# Designing a minibinder for a halobacterial blue copper protein

The target is a blue (type 1) copper domain-containing protein from Halobacteria.

Target sequence, possibly a single domain: MTEVASGPEGRLRFDPETIEISTGTTVRWIAESPGHNVTSKPGASEKCENPEGADPFASYDGDEHYTVMEEGATFEHTFDVAGEYVYVCAPHEGQGMVGEITVTE

Starting minibinder sequence: SNHLSSRLMRRVRKLVEKRKRLKIREIEENGKLNEDGIASAERWSEEAVEKAEQGKVEVAIKAFRAFFGEEPVKEFIRVLAQ

Predicted structure:
Amino acid sequence: MTEVASGPEGRLRFDPETIEISTGTTVRWIAESPGHNVTSKPGASEKCENPEGADPFASYDGDEHYTVMEEGATFEHTFDVAGEYVYVCAPHEGQGMVGEITVTE
Amino acid sequence: SNHLSSRLMRRVRKLVEKRKRLKIREIEENGKLNEDGIASAERWSEEAVEKAEQGKVEVAIKAFRAFFGEEPVKEFIRVLAQ
Repeated sequence: MTEVASGPEGRLRFDPETIEISTGTTVRWIAESPGHNVTSKPGASEKCENPEGADPFASYDGDEHYTVMEEGATFEHTFDVAGEYVYVCAPHEGQGMVGEITVTE
Repeated sequence: SNHLSSRLMRRVRKLVEKRKRLKIREIEENGKLNEDGIASAERWSEEAVEKAEQGKVEVAIKAFRAFFGEEPVKEFIRVLAQ
């Protein structure tokens, strides 16, 4: 399991911003300040990228991209498709809150 | 669904425009102003206004809070309660 902090010390960042994992790895995001979400959905930002064959992941259902996690909440996703992912905090992607995940076989 | 009155929507639009300008200024003062930051402020401002126009007050509040934060949303809620 790999952990990523969302908004540590109130910064508009994922920490680490970039990770490399193998297929089958579960990533756990921890909301360390209010006002953040985790999403690779194309509708959330044009920056979002998913490898061919991978469904987008998000800490919320549907297309309400303003839906944020409570402080202290967690979101987990297991990556079974290799490739390059780009995800964001939808409210803060314009302020640089962007994450990258490289998944290798 | 019921739409908000024209008078109330005028006040909503004025508040959102004020907060958008303040947010852009904040981003600029942090040295991060760029086209992405401006587009984001415009996108989320439009989202809040559109949901309010549709009478989706709780959704409008959620969208506003997500982008503008906890302190600015208090003012937005006060306007919507008129």

All structures and changes in binding described here are predicted, not measured.

## The binder's loops and helical faces

Would K56->E strengthen the binder's grip on the target? Yes, it is predicted to strengthen binding. Neither residue at this loop position makes steady contact with the target. Elsewhere, binder R43 trades a hydrogen bond to the backbone of target G43 for a salt bridge with target E93, and binder W44 loses its packing against target H65. The charge reversal may act indirectly, but local contacts do not explain the gain. This design becomes the incumbent, the best so far and the basis for further trials.

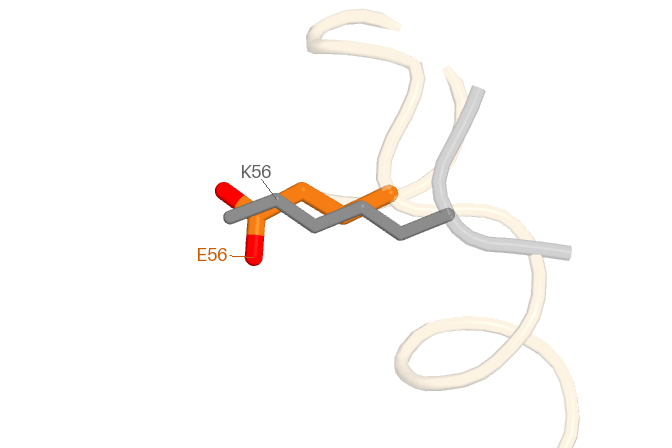
K56->E, with the old side chain gray and the new one orange; target residues, blue in other close-ups, are too distant to appear. In every panel, a dashed line is a polar contact in that particular model; the text goes by what most predictions agree on, which may be fewer bonds.

How is the thermodynamic favourability of binding affected by D36->L/W44->Y? It is predicted to fall sharply. In the incumbent's second helix, D36 forms a salt bridge with target K47 and rests against target G94, while W44 lies against target Y66, A90 and P91. The variant cannot be placed reliably on the target. Leucine cannot form the salt bridge and tyrosine offers a smaller ring, so either substitution could be responsible.

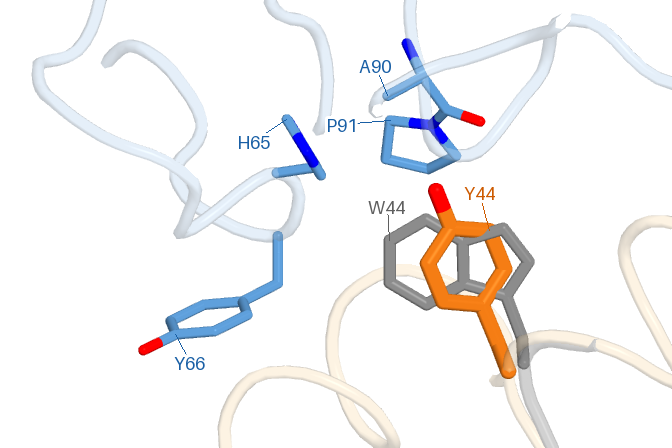
W44->Y laid onto the earlier pose, with target H65, Y66, A90 and P91.

If you tried I24->L/A63->V, what outcome would you anticipate? A predicted improvement, and both substitutions are carried forward. Position 24, in the first helix, has no steady target contact before or after. In the third helix, V63 meets target Y66 as alanine did, plausibly offering the ring more nonpolar surface. Binder W44 regains target H65, while binder R43 loses its salt bridge. Neither substitution can be credited alone.

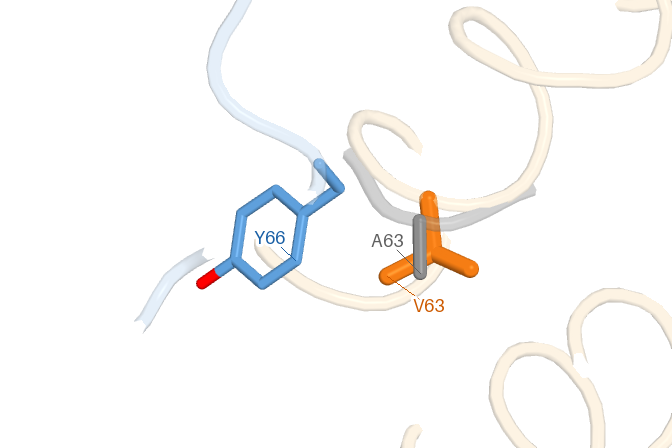
A63->V beside target Y66.

Would K32->R/E47->V tighten the grip? No, the modelled grip is much weaker. Arginine keeps a positive charge in the binder's loop near target R13, and position 47 in the second helix only grazes target Y66 either way. Binder K62 stops packing against that tyrosine, which may contribute, but contacts at the substituted positions explain little.

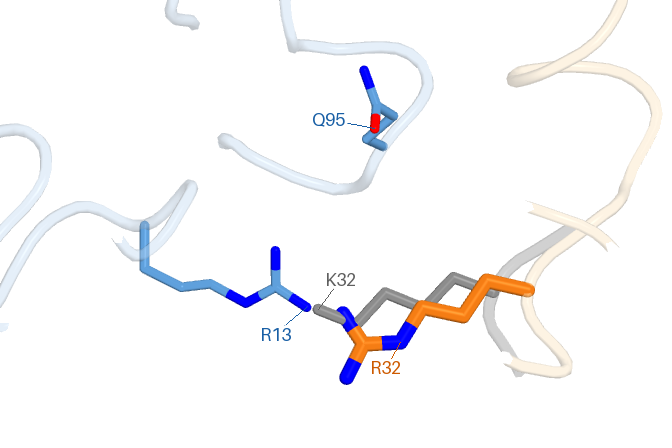
K32->R near target R13 and Q95.

How does N34->E/G37->K affect the favourability of binding? It drops steeply in the prediction. Binder loop position 34 loses its faint contact with target G94. In the second helix, G37 had a backbone-to-backbone hydrogen bond with that same glycine, which K37 merely brushes. Losing this bond is a plausible cost, even though binder K32 is no longer close to the like charge of target R13.

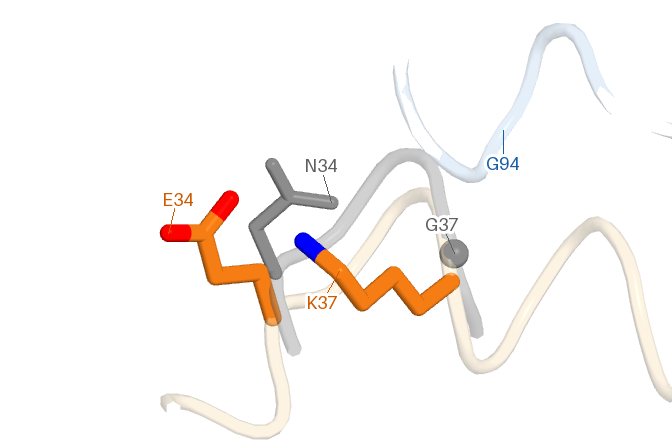
N34->E/G37->K with target G94.

What would you anticipate from G37->S/E46->R? An improvement in computed binding, and this pair joins the incumbent. S37 preserves the backbone hydrogen bond to target G94, suggesting that a small side chain fits here. Position 46, also in the second helix, has no steady target contact with either charge. The contacts do not reveal which substitution helps.

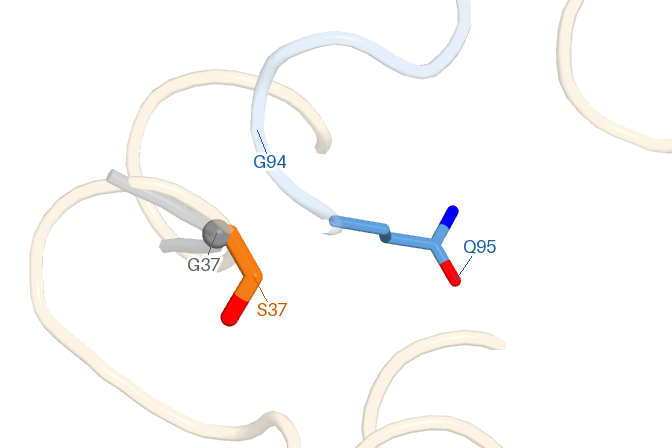
G37->S beside target G94 and Q95.

## Around target Y66, P91 and Q95

Would R43->A/V63->Y strengthen the binder's hold? No, it is predicted to weaken it greatly, and no dependable bound arrangement emerges. Alanine removes the second-helix side chain that hydrogen-bonds to the backbone of target A44. Tyrosine adds bulk where binder V63 meets target Y66. This trial cannot separate the two effects.

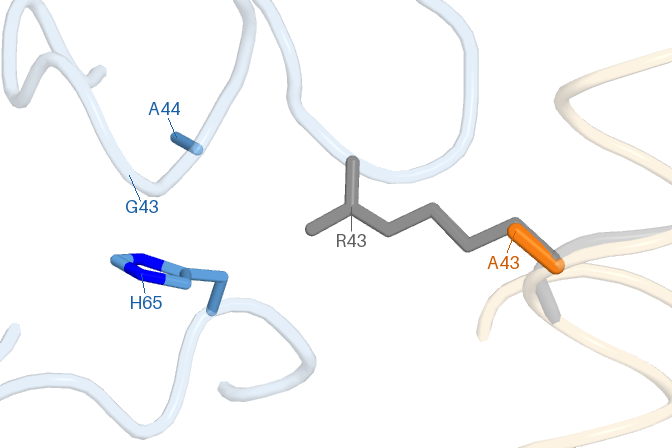
R43->A laid onto the earlier pose, with target G43, A44 and H65.

What happens to the favourability of binding with K32->R/F67->L? It goes far down in the model. Binder R32 gains a hydrogen bond to the backbone of target Q95 but stays near target R13. In the third helix, leucine loses F67's light contacts with target P91 and Q95. Target E93 gains a hydrogen bond from binder S40, but also a like-charged neighbour in binder D36. Repulsion and lost aromatic surface may outweigh the new bonds.

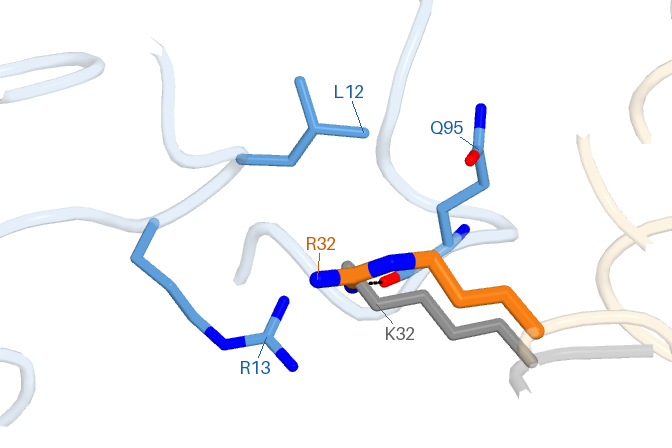
K32->R with target L12, R13 and Q95.

If you tried E47->M/A66->G, what would you expect? A decline in predicted binding. Binder position 47 still only skims target Y66. In the third helix, A66 sat against target Y66 and P91, whereas glycine makes only glancing contact with target G35, V68, P91 and H92. Binder W44 also loses target H65. Glycine may cost both packing and helix stability, though its effect is not isolated.

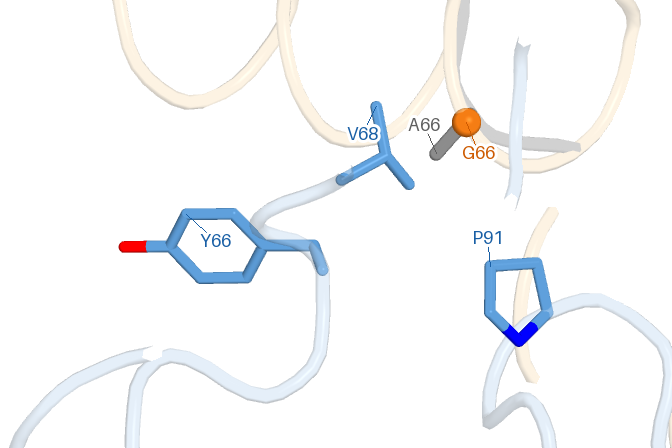
A66->G with target Y66, V68 and P91.

Would S40->L strengthen the grip? No, the predicted grip weakens greatly. This second-helix serine lightly touches target P91, E93 and G94. Leucine settles against target H92 instead, the binder shifts, and its W44 loses target H65. The larger, nonpolar side chain appears not to fit the original arrangement.

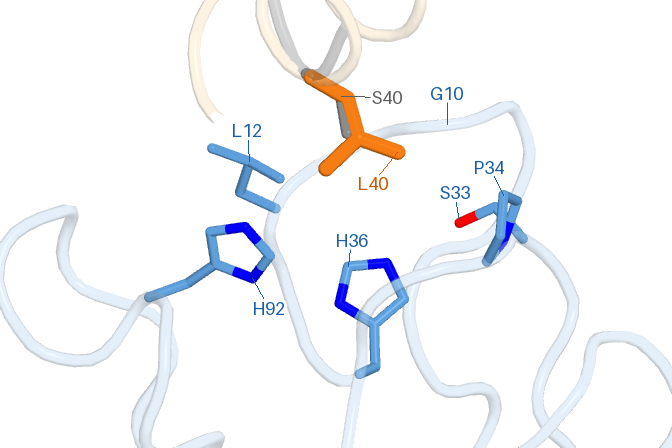
S40->L with the old binder laid onto the new pose, near target residues including L12, H36 and H92.

How is the favourability of binding affected by S40->T/V63->Y? It is essentially unaffected in the prediction, so the incumbent stays. Binder T40 hydrogen-bonds to target E93, and binder Y63 maintains packing with target Y66. The binder's R43 gains a salt bridge to target E93 and its F67 packs against target P91, but its W44 loses target H65. Gains and losses may cancel. Tyrosine can evidently fit at position 63, which casts suspicion on R43->A in the earlier pair without proving it responsible.

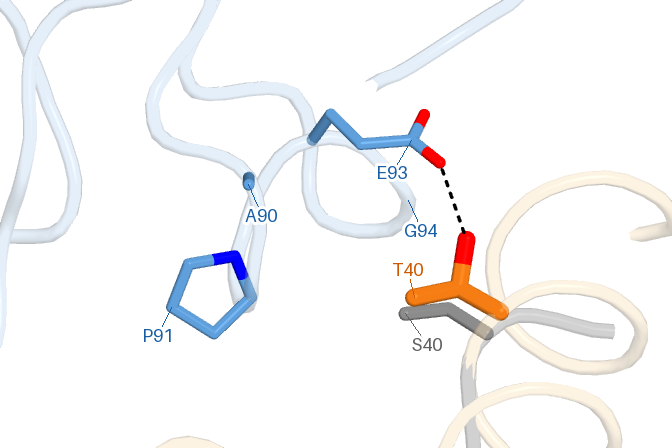
S40->T with target A90, P91, E93 and G94.

What outcome would you anticipate from D36->K/A66->K? A large predicted decline, with no trustworthy placement of the binder. K36 puts a positive charge where aspartate paired with target K47. Binder K66 puts a long, charged chain where a methyl group met target Y66 and P91. Either could disrupt the interface.

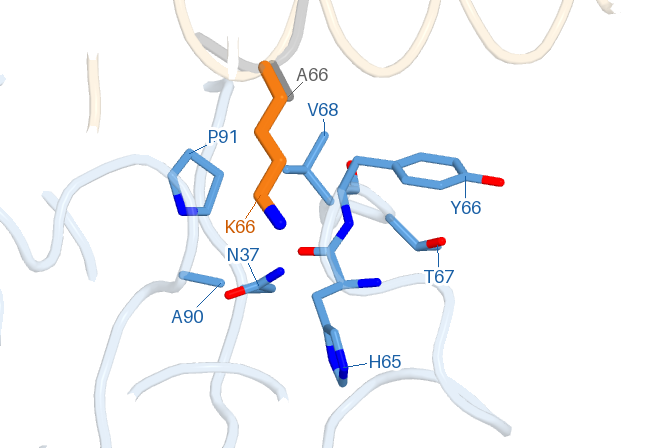
A66->K laid onto the earlier pose, among target residues including Y66, V68 and P91.

Would K32->L/E50->D improve the hold? No, predicted binding stays roughly where it was, and neither substitution is kept. Leucine removes the like charge near target R13 but only brushes target Q95, against which the incumbent's K32 rests. These effects may offset each other. Position 50 in the second helix makes no steady target contact in either form.

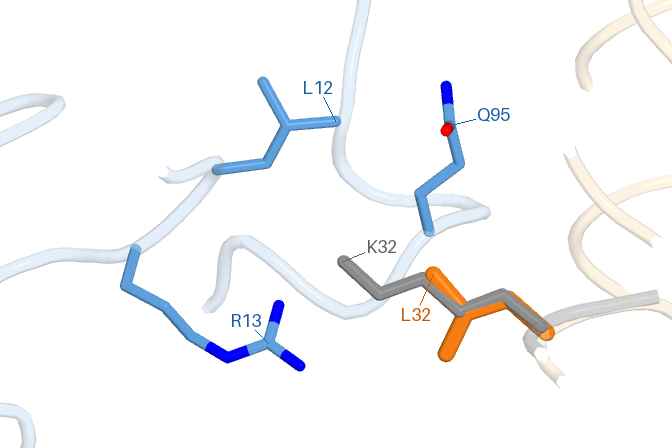
K32->L near target L12, R13 and Q95.

How does W44->M affect the favourability of binding? It is computed to fall sharply. Methionine retains target Y66 and P91 but loses H65 and A90. Binder D36 and S37 lose their packing and hydrogen bond, respectively, with target G94, and binder R43 lets go of target A44. New contacts from binder R43 to target Y66 and E93, and from binder E47 to target Y66, do not compensate. The broad, rigid tryptophan ring probably helps seat the whole second helix.

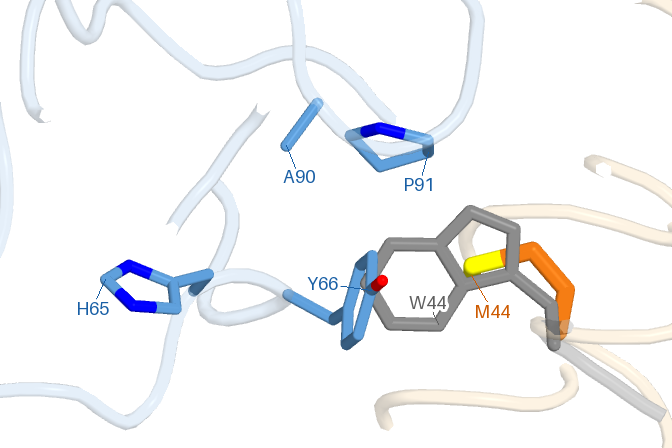
W44->M with target H65, Y66, A90 and P91.

## The binder's first and third helices

If you tried V63->I/A66->V, what would you anticipate? Essentially no change in predicted binding, so the incumbent stands. Binder I63 still meets target Y66, and binder V66 reaches target V68 as well as Y66 and P91. Binder R43 exchanges its bond to target A44 for a salt bridge with target E93, while binder W44 loses target H65. A little more nonpolar bulk seems tolerated without net benefit.

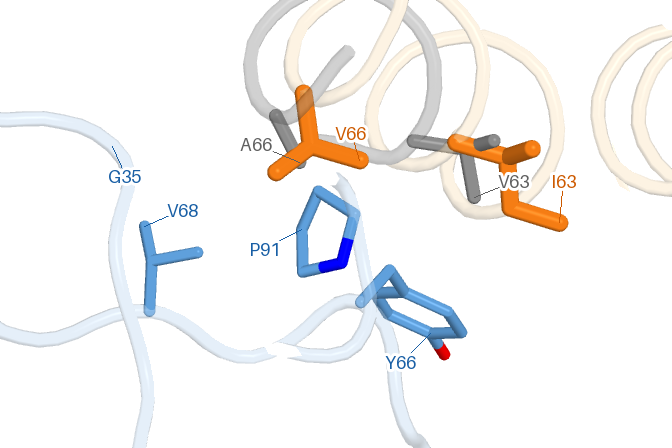
V63->I/A66->V with target G35, Y66, V68 and P91.

Would I27->L strengthen the grip? No, it weakens the modelled grip. Both isomers lie against target Q95 from the first helix, and binder K32 is no longer close to target R13. These contacts do not explain the loss, though isoleucine's branching may fit the site better.

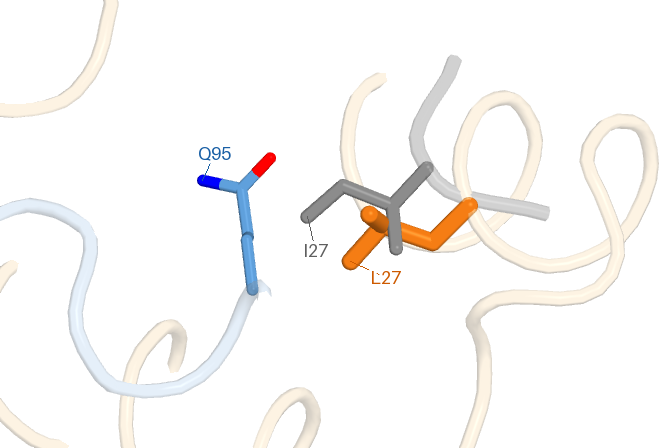
I27->L beside target Q95.

How is the favourability of binding affected by K62->S/A66->E? It is predicted to go far down, and the binder's position becomes uncertain. Serine shortens a third-helix side chain that lay against target Y66. Glutamate brings charge to the largely nonpolar surface of target Y66 and P91, where shedding water could be costly. That would fit the earlier lysine result, but neither charge is tested alone.

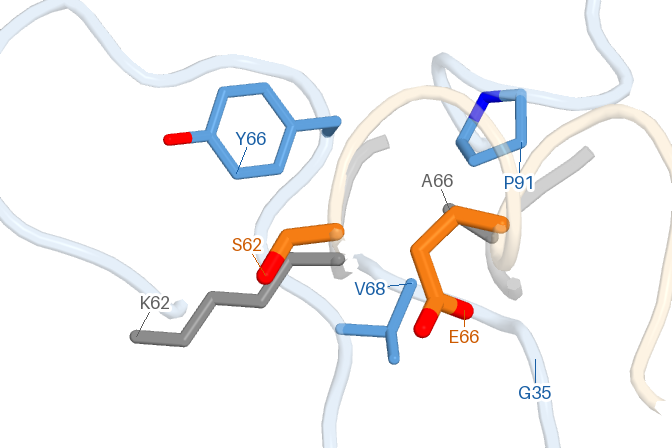
K62->S/A66->E laid onto the earlier pose, with target G35, Y66, V68 and P91.

What would you expect from V59->I/K62->S? A decline in computed binding. Both third-helix positions still contact target Y66, and binder K32 is no longer near target R13, so the contacts offer no clear cause. Serine may cover the ring less well than lysine, or isoleucine may crowd it.

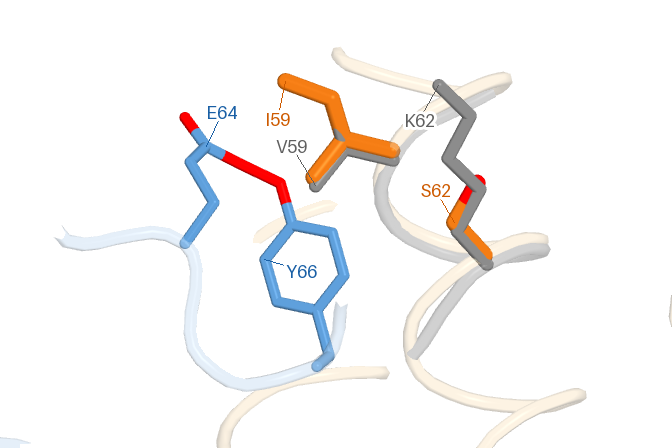
V59->I/K62->S with target E64 and Y66.

## The whole interface

The best design carries I24->L/G37->S/E46->R/K56->E/A63->V. It is predicted to bind far better than the starting design, with a confidently modelled interface.

Final sequence: SNHLSSRLMRRVRKLVEKRKRLKLREIEENGKLNEDSIASAERWSREAVEKAEQGEVEVAIKVFRAFFGEEPVKEFIRVLAQ

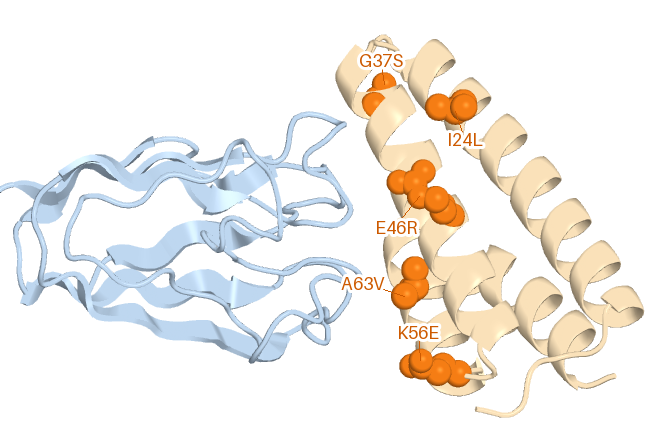
The final complex, with the target pale blue, the binder pale orange and side chains that differ from the start as orange spheres.

The predictions favour tryptophan at binder position 44, spanning target H65, Y66, A90 and P91. Around target Y66, they favour the binder's V59, K62 and V63, with a small nonpolar residue at 66; position 63 can accept larger side chains in some combinations. Along the second helix, they favour D36 opposite target K47, a small residue at 37 that preserves the backbone bond to target G94, a small polar residue at 40, and R43 within reach of target A44. Isoleucine is preferred at 27, against target Q95, and glutamate over lysine at 56, away from direct contact.

The clearest substitutions to avoid, each predicted to weaken binding on its own, are W44->M, S40->L and I27->L. Paired trials also argue, less directly, against arginine at binder position 32, lysine at 37, losing D36 or R43, and glycine or a charged residue at 66.